The target is an allene oxide cyclase barrel-like domain-containing protein from Streptomyces.

Target sequence: MSGSLPASDRVLTIRRAESMAYQDDRDELALHEATTGEQIALFDLEEIAVDPDYDEFDDAYVLDSGHVLVTGKLKPQGRTPGICHWLFKAATLQPLGRLRYPVPVSEDVTPLGDGAWLTRHGGQLHHWALG

Starting antibody Fv, VH and VL, each chain numbered sequentially from its first residue: VH: EVQLQQSGAELVKPGASVKLSCTSSGFTDTDYFIQWVKQRPEEGLEWIGRIYFSRGVTKYDPKFQGKATITVDTSSNTAYLQLNSLTSEDTALYYCTRLSRDVGNFSDYWGQGTLVTVSA VL: DIQMTQSPASLSASVGETVTITCRASGNSSSWLSWFQQKQGKSPQLLVYSIDNLADGVPSRFSGSGSGTQYSLKINSLQPEDFGTYYCQHSYNGLSTFGGGTKLEIK

Folding the sequences together gives this model.
Amino acid sequence: MSGSLPASDRVLTIRRAESMAYQDDRDELALHEATTGEQIALFDLEEIAVDPDYDEFDDAYVLDSGHVLVTGKLKPQGRTPGICHWLFKAATLQPLGRLRYPVPVSEDVTPLGDGAWLTRHGGQLHHWALG
Amino acid sequence: EVQLQQSGAELVKPGASVKLSCTSSGFTDTDYFIQWVKQRPEEGLEWIGRIYFSRGVTKYDPKFQGKATITVDTSSNTAYLQLNSLTSEDTALYYCTRLSRDVGNFSDYWGQGTLVTVSA
Amino acid sequence: DIQMTQSPASLSASVGETVTITCRASGNSSSWLSWFQQKQGKSPQLLVYSIDNLADGVPSRFSGSGSGTQYSLKINSLQPEDFGTYYCQHSYNGLSTFGGGTKLEIK
């Protein structure tokens, strides 16, 4: 999934980068200048993977002008995958850390555009805000 | 209080093996890495490897492949570092450390260090 | 295999001065670079993570920066308690490497 930052000519994507030397695909979080296509920032999502051979990263969401949320799955321990969310600086794609929720969350996120977002689990919606 | 308590000093002969322990207290969360770091007398820090505590997934610096083995026992909240085929170059202080990557709580915890002395 | 070149190896400065310590990675860049302080006889402590974010409780006179494979730790208005040894740590693809360290002595 990709998105544009507010009041910006920039595009945010998660992309699969092919490595000729290593014979594997790598998930990357990328920011590009929309008009020129020039890459502004890149983060190799394997840097936050617990097990790079198995963990998956699915979507990126713009929360506000300063923050991006990335969703992913951890390798299951014989059952369903674990769910993880990571926060990044929007301008540089530097990681800020893993979000810890007091309740279970699904992979699905609905950003509200003002730095807040919704998650769901078991038919319930939960509202979150930074800070 | 959150603490990492390491096992006591070891005096061992060349060629032997040793197993060091690092016990976490004050935590209920297993979603973190334990890392092991070597520091020879009057020298800098060397990263040995890490283990994801709840799942046992490891990574090692290539220099320590075959030398070091990192394991965990989740029931006792303890991580272990085993060092094999000890030589005088293994004489060092060994730290365990835990790094939180959680937003709003990006802190580290270090054990007190375990001195290993390899002497004929 | 990533190598970190940290400079200078030692540094003397007076209280109130501003100092800068640098690290250069020999390979891939990463936003997951940290800085640690180790005082004589004590365990290291985290100062900066993810290039420029201060760890909890670290004074604002410390700051990190970097671009590409070059990274810096800056200490504004040096204080007596800042005496000690500083290390960068680069992490990439689950592997980490420490820089060689910088011993900071107060004149």
């Amino acid at each position: 999934m990709s998105g544009s930052l507010p009041a910006s000519d920039r595009v945010l994507t998660i992309r699969r980068a092919e490595s000729m030397a290593y014979q594997d695909d790598r998930d990357e979080l990328a920011l590009h200048e929309a008009t020129t296509g020039e890459q502004i920032a890149l983060f190799d999502l394997e840097e936050i993977a617990v097990d790079p051979d198995y963990d998956e990263f699915d979507d990126a969401y713009v929360l506000d002008s300063g923050h991006v949320l990335v969703t992913g799955k951890l390798k299951p321990q014989g059952r369903t995958p674990g769910i993880c969310h990571w926060l990044f600086k929007a301008a540089t794609l530097q990681p800020l850390g893993r979000l810890r929720y007091p309740v279970p969350v699904s992979e699905d996120v609905t950003p509200l555009g003002d730095g807040a977002w919704l998650t769901r689990h078991g038919g319930q919606l939960h509202h979150w805000a930074l800070g | 209080e959150v603490q990492l308590q390491q096992s006591g000093a070891e005096l061992v002969k060349p060629g032997a093996s040793v197993k060091l322990s690092c016990t976490s207290s004050g935590f209920t969360d297993t979603d973190y890495f334990i890392q092991w770091v070597k520091q020879r007398p009057e020298e800098g820090l060397e990263w040995i490897g890490r283990i994801y505590f709840s799942r046992g997934v490891t990574k090692y610096d290539p220099k320590f492949q075959g030398k070091a083995t990192i394991t965990v026992d989740t029931s006792s909240n303890t991580a272990y570092l085993q060092l094999n085929s000890l030589t005088s170059e293994d004489t060092a202080l060994y730290y365990c450390t835990r790094l939180s990557r959680d937003v709003g709580n990006f802190s580290d915890y270090w054990g007190q260090g375990t001195l290993v002395t390899v002497s004929a | 295999d990533i190598q970190m070149t940290q400079s200078p190896a030692s540094l003397s400065a007076s209280v109130g001065e501003t100092v800068t310590i640098t690290c250069r990675a020999s390979g891939n860049s990463s936003s997951w670079l940290s800085w640690f302080q180790q005082k004589q006889g004590k365990s290291p402590q985290l100062l900066v993570y993810s290039i420029d974010n201060l760890a909890d409780g670290v004074p604002s006179r410390f700051s990190g920066s970097g671009s590409g494979t070059q990274y810096s730790l800056k200490i504004n208005s040096l204080q007596p308690e800042d005496f000690g040894t500083y290390y960068c740590q680069h992490s990439y693809n689950g592997l980490s490497t420490f820089g060689g360290g910088t011993k900071l002595e107060i004149k």

Every structure and every binding outcome described here was computed, not measured, and whether any of these designs really binds is unknown.

## VH D31S + VH R101G

This variant paired two VH mutations, D31S in CDR-H1 and R101G in CDR-H3, and was predicted to bind about as well as the starting design, which remained the reference. Asp31 had formed a salt bridge with the target's Arg98, while Ser31 made only marginal contact there. Arg101 had packed against the target's Trp86. Gly101 gave that up but kept the backbone-to-backbone hydrogen bond with Arg98. Elsewhere, VH Phe106 now packed on the target's Leu96 and Gly97, and the backbone of VL Gly94 hydrogen-bonded to Glu47, though VL Tyr92 no longer packed on Glu47. The new contacts may have offset the lost charge pairing.

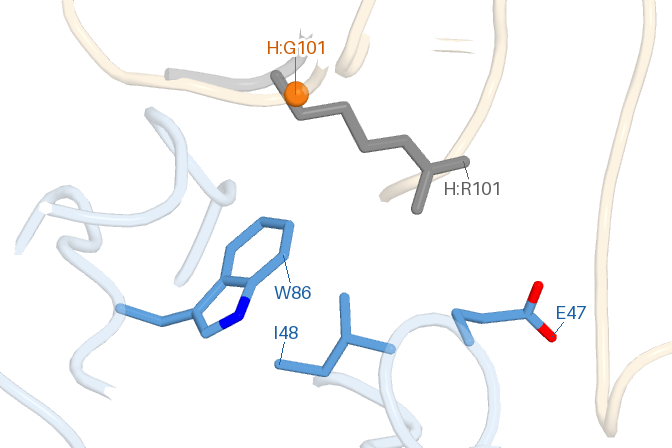
Close-up of VH R101G, with the old side chain in gray, the new one in orange, and the target's Glu47, Ile48 and Trp86 in blue. In every panel, a dashed line is a polar contact in that particular model; the description keeps to bonds found in a majority of the models.

## VL S50E

The single mutation S50E, in CDR-L2, was predicted to be severely damaging, and the reference stayed as it was. Ser50 had been held twice: its backbone hydrogen-bonded to the target's Gln94, and its side chain hydrogen-bonded to the backbone of Pro95. With Glu50, the modelling gave no placement firm enough to read contacts from. A likely reason is that the longer, negatively charged side chain did not suit a spot where a small polar one had fitted. Because nothing else changed, the predicted loss belongs to this mutation.

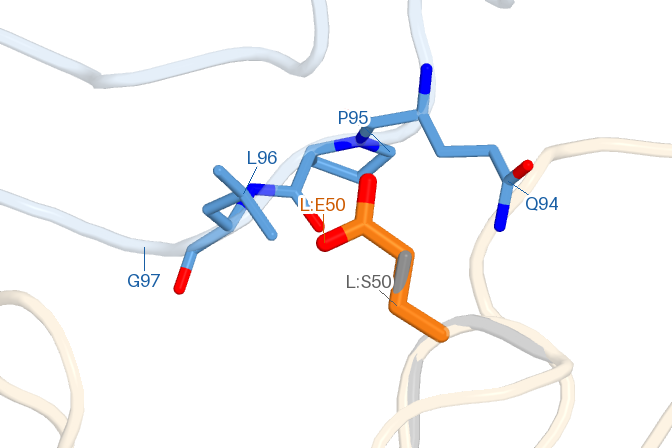
VL S50E laid onto the earlier design's pose, with the target's Gln94, Pro95, Leu96 and Gly97.

## VH F106L + VL N53S

F106L in CDR-H3 and N53S in CDR-L2 were together predicted to be tolerated, with no real change in binding and no change of reference. Both original residues sat at the edge of the interface: VH Phe106 touched the target's Leu96 lightly, and VL Asn53 lightly met Lys89, Gln94 and Leu96. Neither Leu106 nor Ser53 kept a steady contact, and VH Arg55 stopped packing on the target's Gln77. The smaller side chains probably cost little because there was little contact to lose.

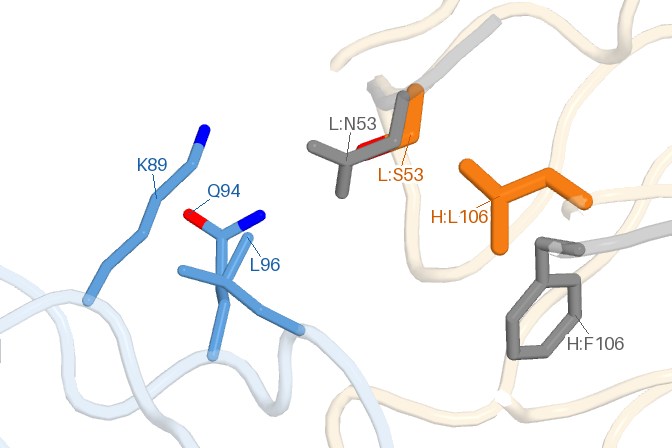
Close-up of VL N53S and VH F106L, with the target's Lys89, Gln94 and Leu96.

## VH Y52R + VL S30Y

Combining Y52R in CDR-H2 with S30Y in CDR-L1 was predicted to diminish binding greatly, so the reference was kept. VH Tyr52 had packed on the target's Val50, whereas VL Ser30 had only grazed Glu47. Neither new residue could be placed with confidence. Arg brings a positive charge and no aromatic ring to the nonpolar Val50, which may have contributed, but the pair does not show how much of the loss came from either mutation.

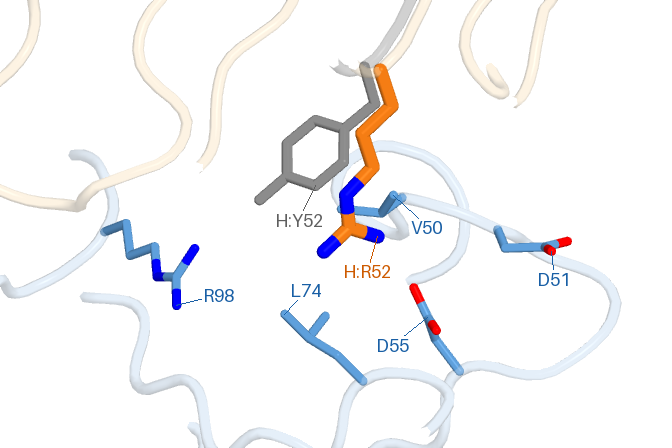
VH Y52R laid onto the earlier design's pose, with the target's Val50, Asp51, Asp55, Leu74 and Arg98.

## VH Y52K + VL D52N

Here Y52K in CDR-H2 was joined by D52N in CDR-L2, and the modelled interface deteriorated sharply; the reference did not change. VH Tyr52 had packed on the target's Val50. VL Asp52 had formed a salt bridge with Lys89 and a hydrogen bond to Gln94. The model again offered no reliable contacts for the replacements. Asn is neutral and cannot form a salt bridge with Lys89, a plausible part of the loss, though Lys at VH 52 may equally have been to blame.

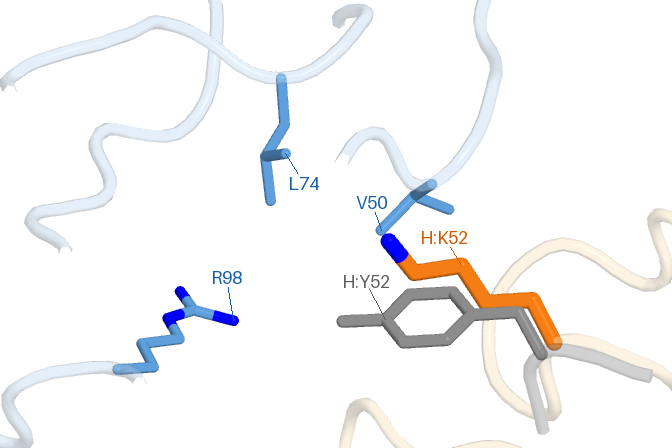
VH Y52K laid onto the earlier design's pose, with the target's Val50, Leu74 and Arg98.

## VH V57W + VH D102Q

V57W in CDR-H2 and D102Q in CDR-H3 were predicted to be strongly damaging as a pair, and neither was carried forward. Val57 had made slight contact with the target's Val50 and Asp51. Asp102 had done more, packing on Arg100 and forming a salt bridge with it. The new side chains had no dependable modelled position. Gln is polar but uncharged, so losing the charge pairing with Arg100 is one likely cause; the large Trp57 could be another.

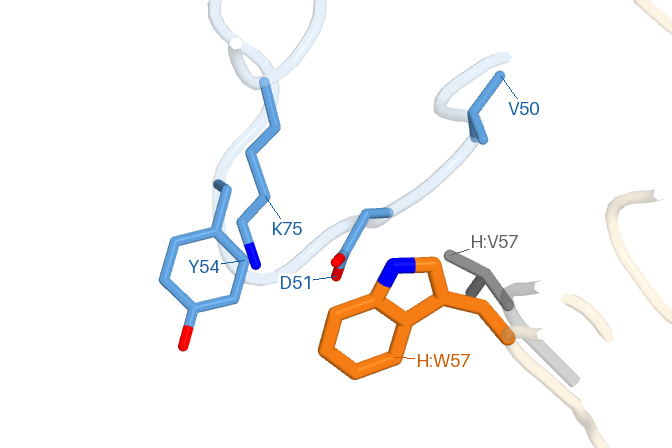
VH V57W laid onto the earlier design's pose, with the target's Val50, Asp51, Tyr54 and Lys75.

## VL N93S

The lone mutation N93S, in CDR-L3, was predicted to boost binding, and it became part of the new reference. Asn93 had made a backbone hydrogen bond to the target's Glu47. Ser93 instead packed on Tyr22 and hydrogen-bonded to Glu46. On the other chain, the side chain of VH Arg50 gained hydrogen bonds to the backbone of the target's Ala49 and Val50, and VH Lys59 packed on Pro52. The smaller Ser may simply have let the surfaces settle together better. As the only change, it can be credited with the predicted gain.

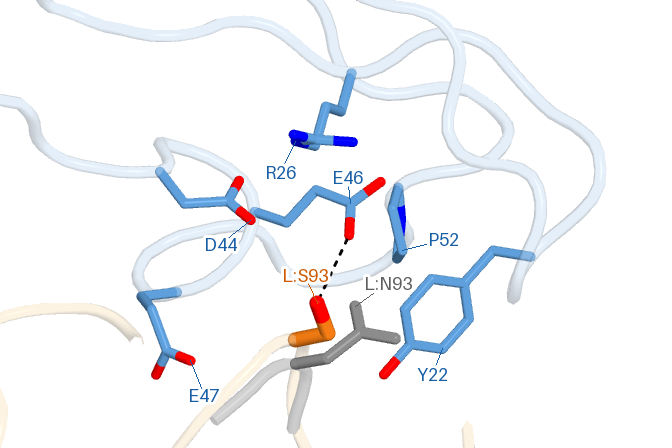
Close-up of VL N93S, with the target's Tyr22, Arg26, Asp44, Glu46, Glu47 and Pro52.

## VH F33V + VH D102A

F33V in CDR-H1 and D102A in CDR-H3, tested on the reference now carrying VL Ser93, were predicted to bind worse, and the reference stood. Phe33 had packed on the target's Val50, while Val33 only skimmed Ala49. Ala102 still packed on Arg100 but lost the salt bridge. The whole pose shifted. VH Arg50 lost its hydrogen bonds to the backbone of Ala49 and Val50, while VH Arg55 gained a salt bridge with Asp51 and VH Tyr52 packed on Pro52. The missing negative charge opposite Arg100 probably hurt, but the smaller residue at 33 may have too.

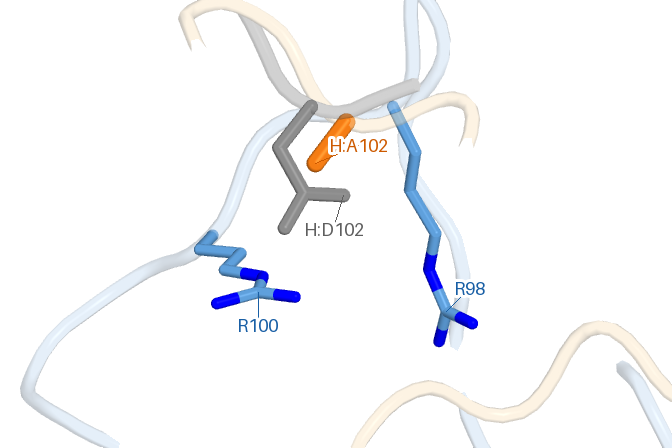
Close-up of VH D102A, with the target's Arg98 and Arg100.

## VH F106W + VL W32I

Together, F106W in CDR-H3 and W32I in CDR-L1 were predicted to be advantageous, and both were carried forward. VH Phe106 had touched the target's Leu96 only lightly; Trp106 packed on Leu96 and Gly97, and its side chain hydrogen-bonded to the backbone of Leu96. VL Trp32 had packed on Trp86 and Pro95, whereas Ile32 packed on Phe43, Glu47 and Pro95. VH Arg101 also gained a salt bridge with Glu47, and VH Asp31 one with Arg98, although VL Tyr92 lost its contacts with Asp44 and Glu47. The larger aromatic surface of Trp106 likely helped, but the two mutations were not separated.

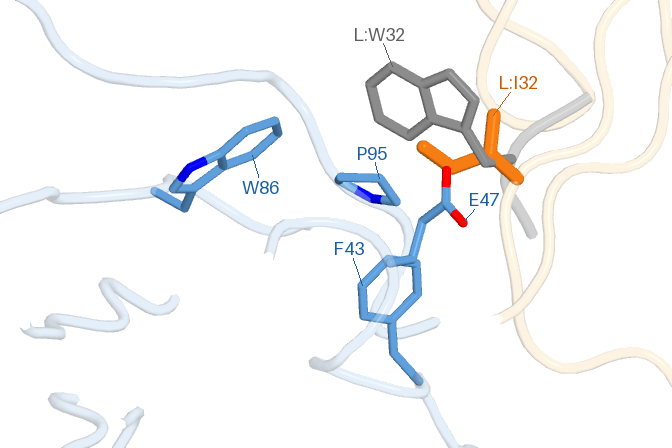
Close-up of VL W32I, with the target's Phe43, Glu47, Trp86 and Pro95.

## VH R55N + VL I32K

With R55N in CDR-H2 and I32K in CDR-L1, the variant was predicted to bind worse than the reference, which was retained. VH Arg55 had packed on the target's Gln77, and its side chain had hydrogen-bonded to the backbone of Lys75; Asn55 packed on Pro76 instead. VL Ile32 had packed on Phe43, Glu47 and Pro95, but Lys32 kept only Phe43. The salt bridge between VH Arg101 and Glu47 also disappeared. A charged Lys is probably less at home than Ile beside Phe43 and Pro95, though the loss of Arg55 may have mattered as much.

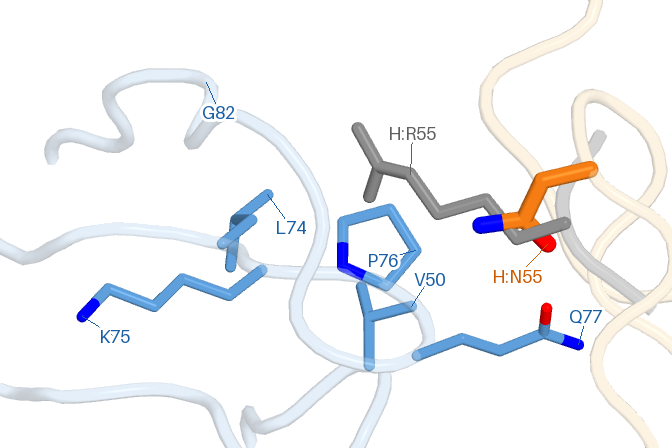
Close-up of VH R55N, with the target's Val50, Leu74, Lys75, Pro76, Gln77 and Gly82.

## VH F33Y + VH D108V

F33Y in CDR-H1 plus D108V in CDR-H3 was predicted to improve binding, and both mutations entered the reference. The contacts do not explain why. Phe33 had packed on the target's Val50, while Tyr33 made only light contact with Ala49 and Val50. Residue 108 had no steady contact with the target before or after. Meanwhile, VH Asp31 lost its salt bridge with Arg98, VH Trp106 lost its hydrogen bond to the backbone of Leu96, and VL Ser30 no longer packed on Leu42. The gain can be assigned only to the pair.

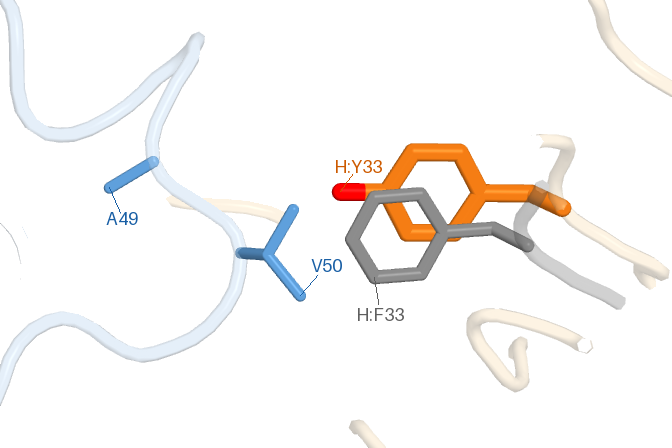
Close-up of VH F33Y, with the target's Ala49 and Val50.

## VH D102G + VL G94A

D102G in CDR-H3 and G94A in CDR-L3 were jointly predicted to be highly damaging, leaving the reference unchanged. VH Asp102 had packed on the target's Arg100 and formed a salt bridge with it; Gly102 made only faint contacts nearby. VL Ala94 preserved Gly94's backbone hydrogen bond to Glu47. New contacts appeared, including a salt bridge from VH Asp31 to Arg98 and a hydrogen bond from VH Ser100 to Arg100, but VH Arg101 lost its salt bridge with Glu47. Gly has no side chain to pair with Arg100, the likeliest explanation, although Ala94 is not cleared.

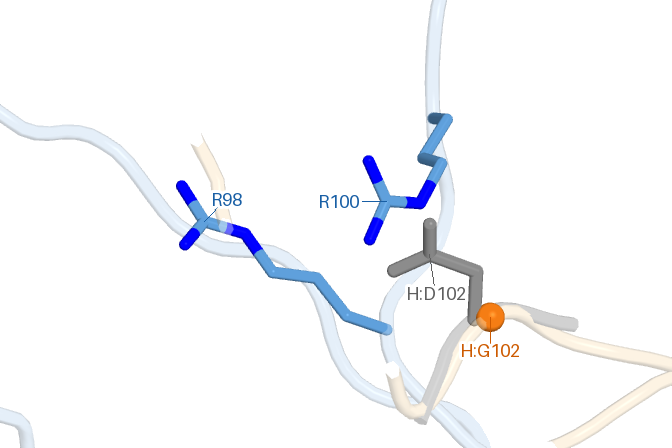
Close-up of VH D102G, with the target's Arg98 and Arg100.

## VH D31S + VH Y52F

D31S in CDR-H1, now alongside Y52F in CDR-H2, was predicted to bind far worse, and the reference held. In this reference, Asp31 packed on the target's Arg100, formed a salt bridge with it and made a backbone hydrogen bond to it. Tyr52 packed on Val50. The variant yielded no trustworthy contacts for either new residue. Ser cannot replace the negative charge facing Arg100, which may explain much of the drop. Phe keeps the aromatic ring but loses Tyr's hydroxyl, and its share remains unknown.

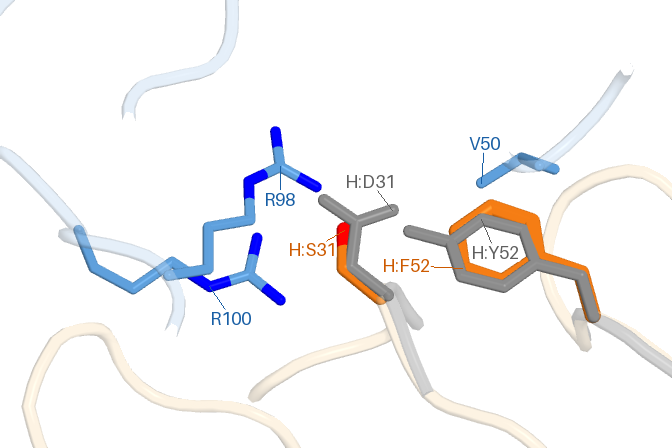
VH Y52F and VH D31S laid onto the earlier design's pose, with the target's Val50, Arg98 and Arg100.

## VH V103I + VL Y49S

V103I in CDR-H3 and Y49S in the VL framework were predicted to be very damaging together, and neither was kept. Ile103 retained most of Val103's packing, on the target's Leu87, Gly97 and Leu99, as well as the backbone-to-backbone hydrogen bond with Arg98; it added Leu96 but no longer packed on Arg98. VL Tyr49 had barely reached Leu96, and Ser49 made no steady contact. VH Arg101 lost its salt bridge with Glu47, and VL Gly94 its backbone hydrogen bond to the same residue. These losses fit a weaker interface, but do not clearly account for so large a drop.

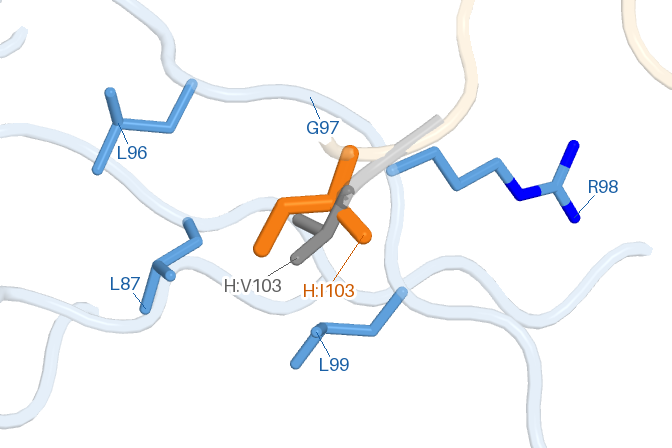
Close-up of VH V103I, with the target's Leu87, Leu96, Gly97, Arg98 and Leu99.

## The best design

The best design was the reference formed with F33Y + D108V. It carried VH F33Y, F106W and D108V with VL W32I and N93S, and was predicted to bind far better than the starting design.

Final VH and VL: VH: EVQLQQSGAELVKPGASVKLSCTSSGFTDTDYYIQWVKQRPEEGLEWIGRIYFSRGVTKYDPKFQGKATITVDTSSNTAYLQLNSLTSEDTALYYCTRLSRDVGNWSVYWGQGTLVTVSA VL: DIQMTQSPASLSASVGETVTITCRASGNSSSILSWFQQKQGKSPQLLVYSIDNLADGVPSRFSGSGSGTQYSLKINSLQPEDFGTYYCQHSYSGLSTFGGGTKLEIK

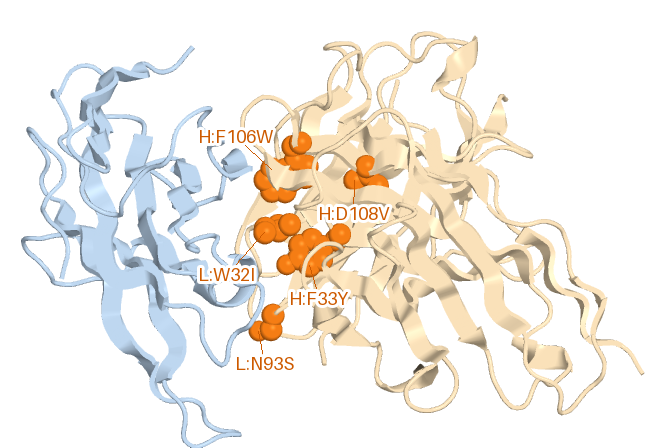
The whole final complex, with the target in pale blue, the binder in pale orange, and the side chains that differ from the start as orange spheres.

## What this target wants from a binder

The predictions favored negative charge in VH facing the target's arginines. Asp102 paired with Arg100, and Gln, Ala and Gly there all appeared in weaker variants, though always with a second mutation. Asp31 was less clear-cut: Ser was tolerated beside R101G in the starting design, but featured in a large loss beside Y52F once Asp31 engaged Arg100. In VL, Asp52 suited Lys89, with its one replacement also tested in a pair.

Around Val50, the predictions favored Tyr at VH 52; Arg, Lys and Phe all accompanied large losses, never alone. At VH 33, Tyr belonged to an improved pair and Val to a weakened one. Near Leu96 and Gly97, Trp at VH 106 looked promising, while Leu was no better than Phe. Val at VH 103 was worth keeping, since Ile came with a large, poorly explained loss.

For VL, the firmest lessons come from single mutations: a small polar Ser at 50, not a bulky acidic Glu, and Ser rather than Asn at 93. At VL 32, nonpolar Ile looked preferable to charged Lys beside Phe43 and Pro95, again with the doubt that comes from paired mutations. Overall, the predictions advise against removing acids that face Arg100 or Lys89, placing positive charge against Val50, or crowding the Ser50 site.